# Fitting a minibinder to a YdeI/OmpD-associated protein

The target, a bacterial YdeI/OmpD-associated family protein: MVGSIVTVKANGRWDAAYESQKSATIPPDLAAALEQHEQAKQAFSQLDKTAQYAVFLPLLKATTAKSRTTQLQKAIAKLEAVR

The starting binder, 88 residues long: SPSFEENMAYAAELLAMYRQLLRDLAEMGDEAAAAVIEDAFDFLKELVRELRENRDDEEARRGIRARMEILRPWAEHLAEDVRRKRAQ

The two are predicted to dock like this:
């Protein structure tokens, strides 16, 4: 169970612990949007890593601010459609 | 700031990681995960092409490196997950 993750601040052997914290290293705009959409946030946290990757990969591909905003809205809508 | 050569070396390592992930997922028959990783691998190949086309453009190199730096921890994460699943 990963709910209470060990956040160890020493370098090196922290990479695995930081992976749990680094689910927060997803694109900052996605992270901010998830904070505003509790249902989407809960859905995202329940996805496995491959599914999480599928959610944010379109954001990485977007080359304009308008396109990125559109992809962000799509990601939230998709996540909110999941129970 | 990393040179073109340093970025190319970083990219080569990342390509190898994603290529291995694709092989492993195919062997496991995990079609859904394989499709996601294939999409990421194709994007990484596009980033490498852009790196070569913009060799002398420092701003472009920084943007490409930033994307690769996001892709790397996810590759490491997924490789660990694959390794764990195959150890059954």
């Amino acid at each position: 169970m990963v709910g209470s993750i060990v956040t160890v601040k020493a370098n090196g052997r922290w990479d695995a612990a930081y992976e749990s914290q680094k689910s927060a290293t997803i694109p900052p705009d996605l992270a901010a949007a998830l904070e505003q959409h509790e249902q989407a946030k809960q859905a995202f946290s329940q996805l496995d890593k491959t599914a999480q990757y599928a959610v944010f990969l379109p954001l990485l591909k977007a080359t304009t601010a308008k396109s990125r905003t559109t992809q962000l809205q799509k990601a939230i809508a998709k996540l909110e459609a999941v129970r | 700031s990393p040179s073109f050569e340093e970025n190319m070396a970083y990219a080569a390592e990342l390509l190898a990681m994603y290529r291995q992930l694709l092989r492993d997922l195919a062997e496991m028959g995990d079609e859904a995960a394989a499709a996601v990783i294939e999409d990421a691998f194709d994007f990484l190949k596009e980033l490498v092409r852009e790196l070569r086309e913009n060799r002398d453009d420092e701003e472009a190199r920084r943007g490409i490196r930033a994307r690769m730096e996001i892709l790397r921890p996810w590759a490491e994460h997924l490789a660990e997950d694959v390794r764990r699943k195959r150890a059954q």

The site is a largely helical stretch of the target, with Lys49 and Thr50 at one end, Tyr53, Phe56 and Leu57 in the middle, and Leu60 and Lys61 at the other. The binder meets it mainly with helices 2 and 3. All structures and binding effects here are computed, not measured. Each variant is compared with the template, the best design up to that point.

## The rim near the target's Thr50 and Thr25

What do L25Y in helix 1 and R72K in helix 3 do together? They are predicted to improve binding, and both enter the template. The binder's Leu25 had no lasting contact, whereas Tyr25 rests against the target's Thr50, which the binder's Val36 releases. Position 72 makes no steady contact either way. The tyrosine's reach is a plausible cause, though the swaps are not tested separately.

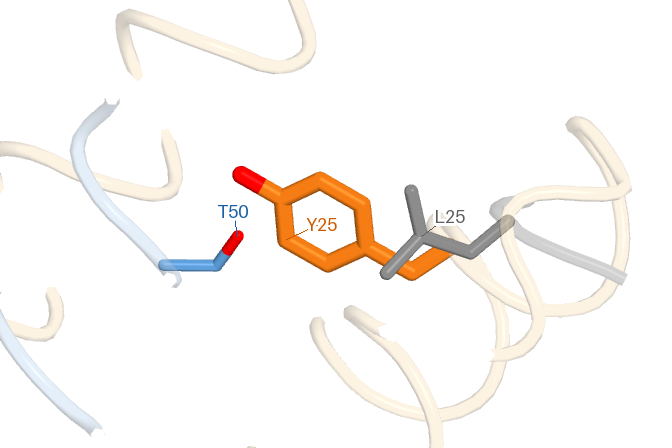
L25Y beside the target's Thr50, with the old side chain gray, the new one orange and target residues blue. Here and below, any dashes link polar atoms that lie close in one sampled model; the description keeps to bonds found in a majority of the models.

How does P73V in helix 3 fare? It is predicted to be helpful and is carried forward. Proline had no steady partner, while valine leans on the target's Thr25 as the binder shifts. That small nonpolar contact may account for the gain.

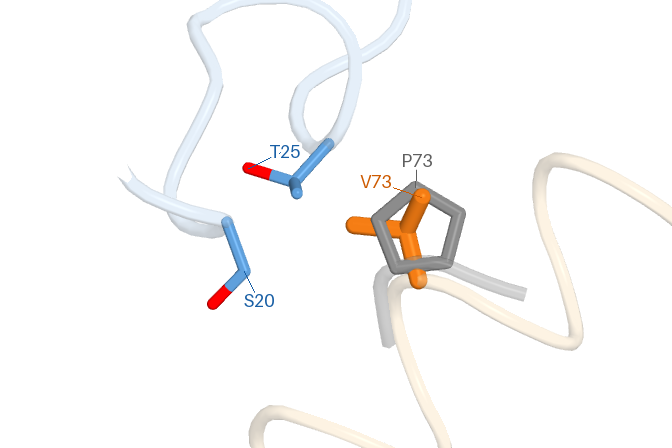
P73V with the target's Ser20 and Thr25.

## Along the central helix of the site

What happens with V36D in helix 2? This swap is predicted to impair binding. Valine sat against the target's Tyr53 and Ala54, but aspartate only grazes Ala54 and Leu57 in an altered pose. A charged group probably suits this nonpolar patch poorly.

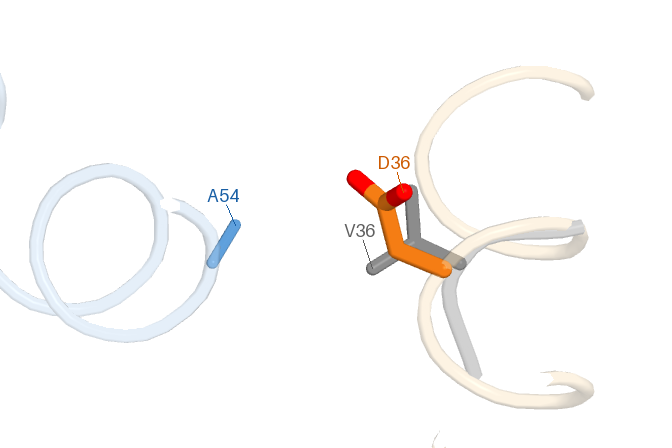
V36D near the target's Ala54, with the old binder overlaid on the new pose.

And V73I, one carbon larger? It is predicted to be harmless but no help, so valine stays. Isoleucine trades the target's Thr25 for a faint touch on Lys22. As the pose moves, the binder's His77 gains a hydrogen bond to the target's Tyr53 and its Ala40 leaves Leu57, changes that may offset each other.

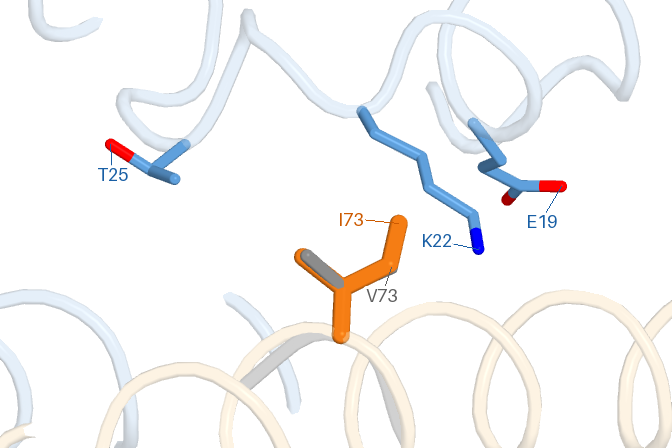
V73I with the target's Glu19, Lys22 and Thr25, the old binder overlaid on the new pose.

What about Y25Q with A40E in helix 2? Predicted binding stays about the same, and the template stands. Gln25 gives up the target's Thr50, while Glu40 lies against Leu57 as alanine did. The binder resettles, with its Val36 picking up Thr50, so Tyr25 seems dispensable in this combination.

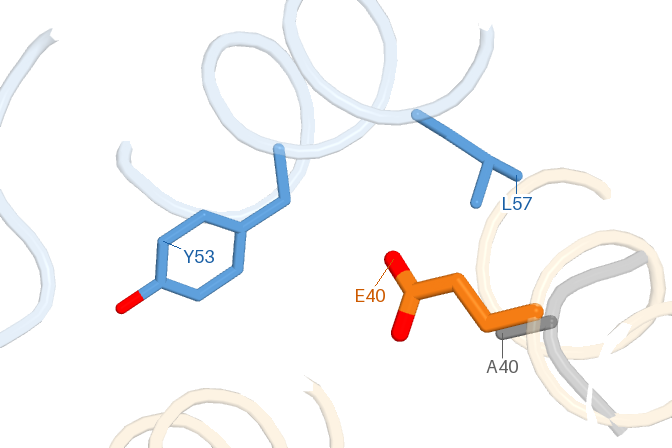
A40E with the target's Tyr53 and Leu57, the old binder overlaid on the new pose.

## The two ends, at the target's Leu60 and Asp48

What comes of F43E in helix 2 with V73T? The pair is predicted to impair binding severely. Phe43 covered the target's Leu60 and Lys61, and glutamate keeps only Lys61. Thr73 loses the target's Thr25, and the binder's Arg67 drops its hydrogen bond to the backbone of the target's Ala62. Uncovering Leu60 is a likely cost, though either swap could contribute.

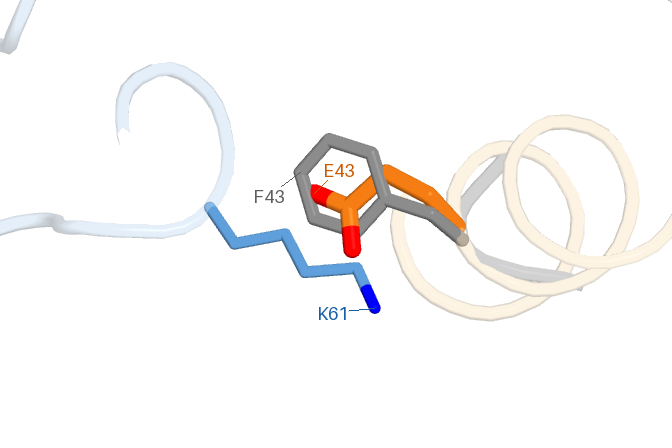
F43E beside the target's Lys61, with the old binder overlaid on the new pose.

How does A33K in helix 2 turn out? It is predicted to be very harmful. Lysine keeps alanine's contact with the target's Thr50 and adds a salt bridge to Asp48. But the pose shifts, and the binder's Tyr25, Ala40 and Lys85 part from the target's Thr50, Leu57 and Asp48, respectively. The long side chain apparently disturbs more than its new bridge repays.

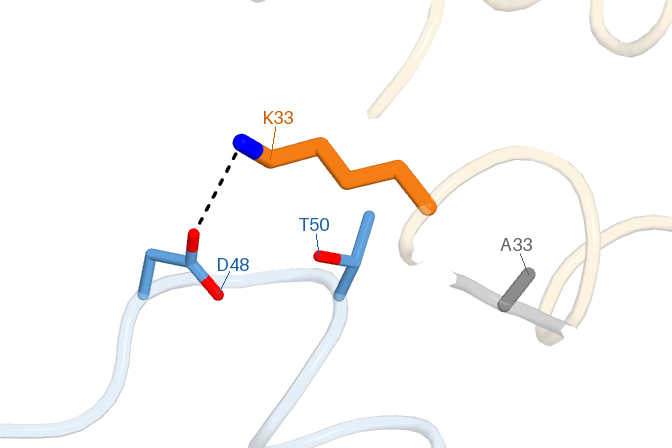
A33K with the target's Asp48 and Thr50.

What if V36E is paired with R67A in helix 3? A large loss of binding is predicted. Glu36 holds the target's Ala54 but not Tyr53. Arg67 lay against the target's Leu60 and hydrogen-bonded to the backbone of Leu60 and Ala62, which alanine's methyl group cannot do. The binder also slips off Thr50. Both ends suffer, so neither swap can take all the blame.

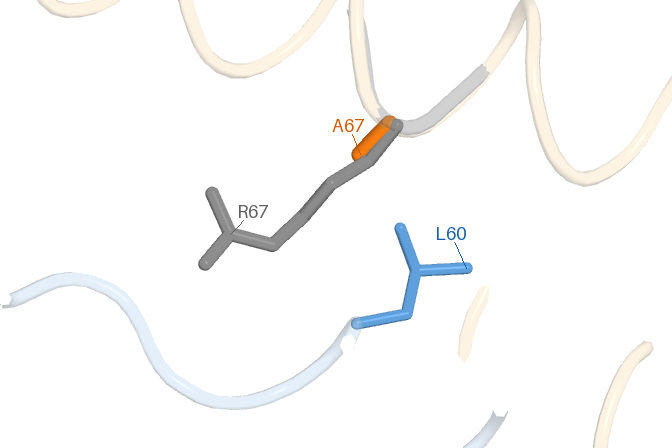
R67A near the target's Leu60, with the old binder overlaid on the new pose.

And F43V with I70R in helix 3? These swaps are predicted to impair binding sharply. Val43 touches the target's Leu57 and Lys61 but misses Leu60. Arg70 retains isoleucine's contact with Leu60 and extends to Pro27, yet the binder's Arg67 loses its backbone bonds and its Lys85 loses the salt bridge. A smaller side chain and an added charge may both unsettle this nonpolar corner.

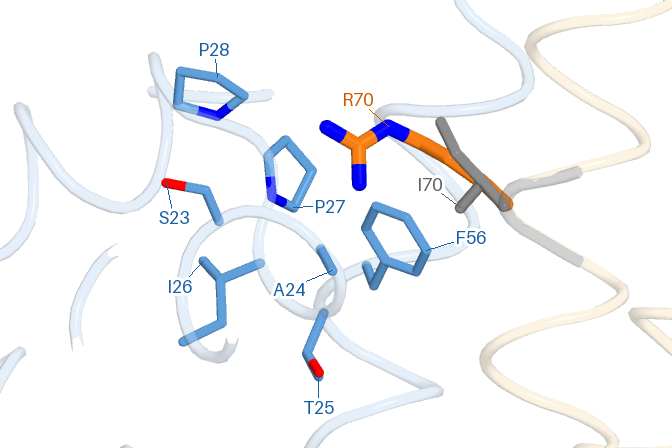
I70R with the target's Ser23 through Pro28 and Phe56.

What do two leucines, V36L and F43L, do? They are predicted to be harmful. Leu36 adds the target's Thr50 to valine's partners, and Leu43 keeps Leu60 and Lys61. However, the binder moves, breaking its Arg67 bond to the target's Ala62 and its Lys85 bridge to Asp48. Shape seems to matter as well as greasiness.

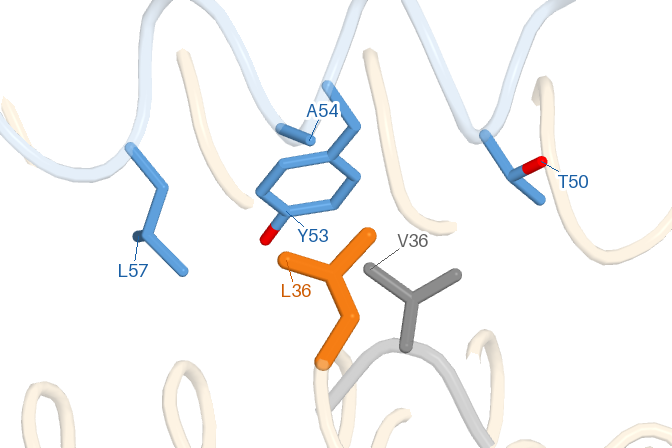
V36L with the target's Thr50, Tyr53, Ala54 and Leu57.

## Around the target's Lys49, Thr50 and Tyr53

What follows from F43Y with H77D in helix 3? Binding is predicted to improve, and both swaps join the template. Tyr43 covers the target's Leu60 and Lys61 just as phenylalanine did. His77 rested on the target's Thr25, whereas Asp77 nestles against Lys49 and Tyr53, forming a salt bridge with the first and a hydrogen bond with the second. That complementary chemistry makes aspartate the likelier contributor.

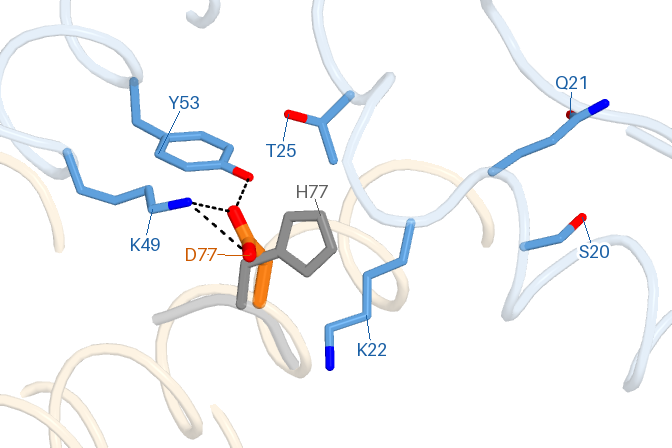
H77D with the target's Ser20, Gln21, Lys22, Thr25, Lys49 and Tyr53.

How do Y25H and A33R fare? Together they are predicted to impair binding. His25 loses tyrosine's contact with the target's Thr50, while Arg33 hydrogen-bonds to Thr50 and forms a salt bridge with Asp48. The pose moves, taking the binder's Val36 off the target's Tyr53 and its Ala40 off Leu57. As with lysine at 33, new bonds at the edge seem to cost packing in the middle.

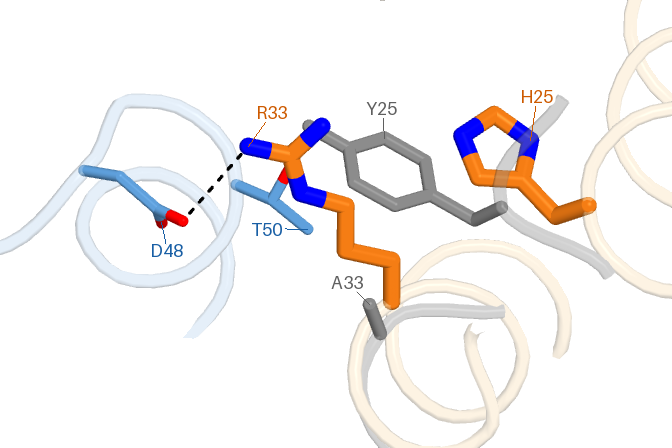
A33R and Y25H with the target's Asp48 and Thr50.

What about E76W and D77Y in helix 3? The combination is predicted to be harmful. Position 76 has no steady partner before or after. Tyr77 merely brushes the target's Gln21, giving up aspartate's bonds to Lys49 and Tyr53, and the binder's Trp74 leaves the target's Leu57 and Leu60. Those losses probably outweigh the new contacts that the binder's Tyr18 and Ala40 make with Tyr53.

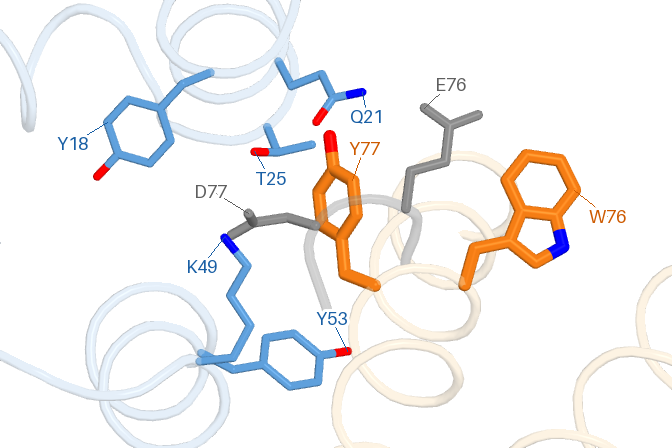
D77Y and E76W with the target's Tyr18, Gln21, Thr25, Lys49 and Tyr53.

And L78F with E80Q, further along that helix? Predicted binding weakens. Phe78 keeps leucine's contact with the target's Tyr53 and adds Thr50, while position 80 still has no steady partner. The binder's Ala40 loses the target's Leu57, but the contacts do not clearly explain the decline.

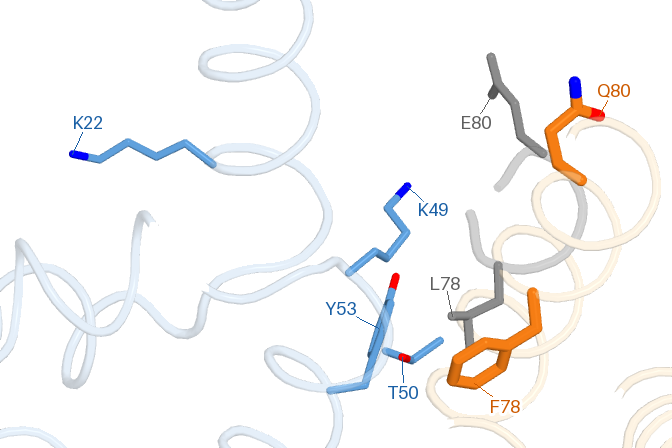
L78F and E80Q with the target's Lys22, Lys49, Thr50 and Tyr53.

What happens when E69Y in helix 3 accompanies D77F? The pair is predicted to impair binding. Glu69 had no regular partner, and tyrosine only skims the target's Ser23. Phe77 lies on the target's Thr25 in a shifted pose, and the binder's Trp74 again leaves Leu57 and Leu60. A ring at 77 appears to be a poor substitute for aspartate's bonds to Lys49 and Tyr53.

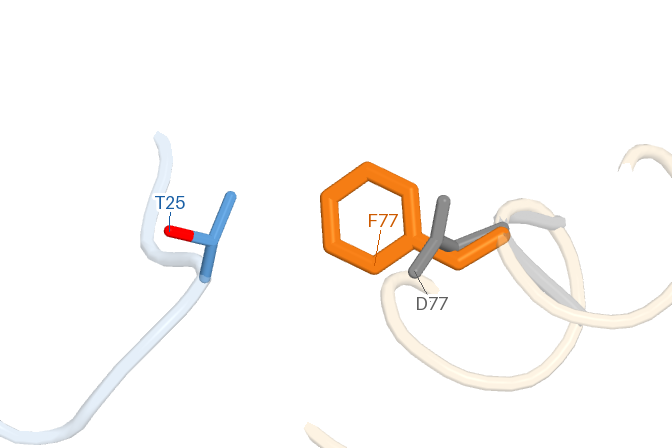
D77F beside the target's Thr25, with the old binder overlaid on the new pose.

## The flanks, at the target's Lys61, Thr50 and Thr25

What does Y43K do alone? It is predicted to be highly harmful. Tyrosine lay across the target's Leu60 and Lys61, but with lysine no reliable pose emerges, so there are no new contacts to read. Losing the ring and placing a positive charge near Lys61 could both contribute.

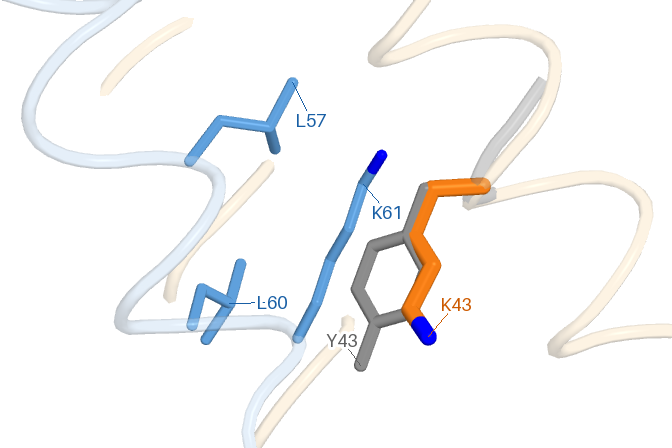
Y43K with the target's Leu57, Leu60 and Lys61, the variant overlaid on the earlier design's pose.

How about L78Y? This swap is predicted to impair binding. Tyrosine keeps leucine's contact with the target's Tyr53 and hydrogen-bonds to the backbone of Thr50. Meanwhile the binder shifts, and its Tyr25 and Ala33 both lose Thr50. As phenylalanine also suggested, a ring may be too bulky here.

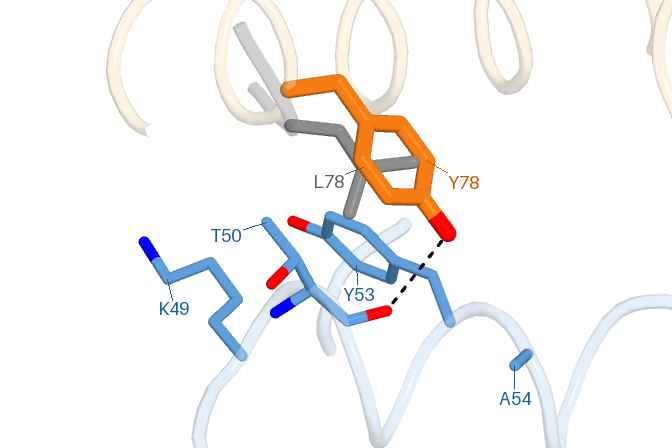
L78Y with the target's Lys49, Thr50, Tyr53 and Ala54.

What comes of Y43F and V73P, which restore two starting residues? They are predicted to be helpful, and both are kept. Phe43 retains the target's Leu60 and Lys61, and Pro73 grazes Thr25, as valine does in this template. Elsewhere, the binder's Trp74 gains a hydrogen bond to the backbone of the target's Thr25, and its Leu78 gains Thr50. Valine's earlier advantage may have depended on its neighbors, though these two swaps cannot be separated.

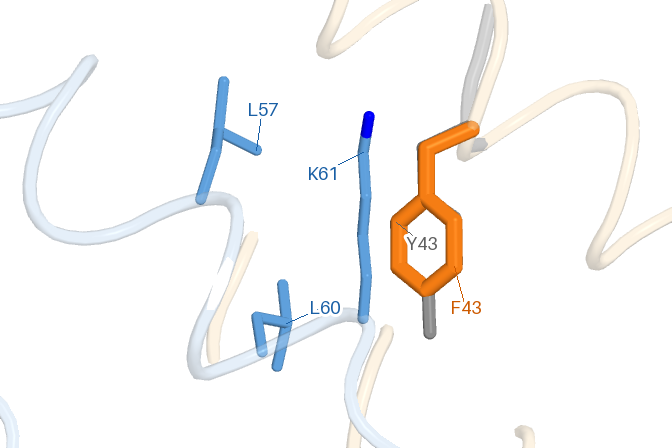
Y43F with the target's Leu57, Leu60 and Lys61.

## What this target asks of a binder

That variant is the best overall, with a confidently modelled interface and predicted binding far better than at the start. Its net changes are L25Y, R72K and H77D.

Its sequence: SPSFEENMAYAAELLAMYRQLLRDYAEMGDEAAAAVIEDAFDFLKELVRELRENRDDEEARRGIRARMEILKPWAEDLAEDVRRKRAQ

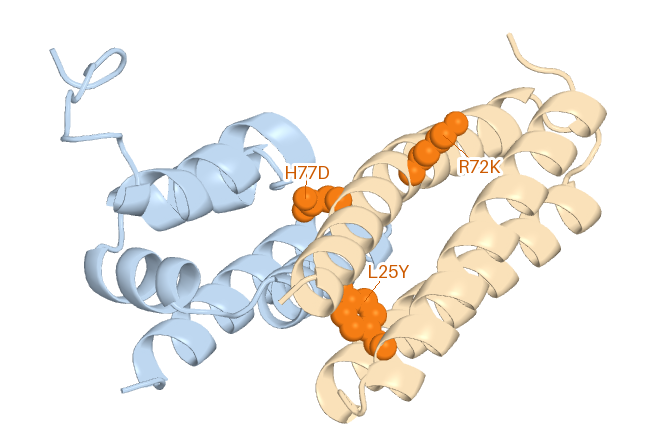
The final complex, with the target pale blue, the binder pale orange and side chains that differ from the start as orange spheres.

The predictions favor a nonpolar center. The binder's Trp74, never swapped here, spans the target's Tyr53, Phe56, Leu57 and Leu60. Around it, the favored binder residues are a compact valine at 36, an aromatic ring at 43 over the target's Leu60 and Lys61, isoleucine at 70 and leucine at 78.

At the edges, they favor well-matched polar groups. The binder's Asp77 pairs with the target's Lys49 and Tyr53, and its Arg67 bonds to the backbone of Leu60 and Ala62. The binder's Asp39 and Lys85 form salt bridges with the target's Lys61 and Asp48, although neither is tested directly.

The predictions argue against charges at binder positions 36 and 43, long basic side chains in place of Ala33, and rings at 77 or 78. On this surface, an extra salt bridge or hydrogen bond seems a poor bargain when it pulls the binder off its existing packing.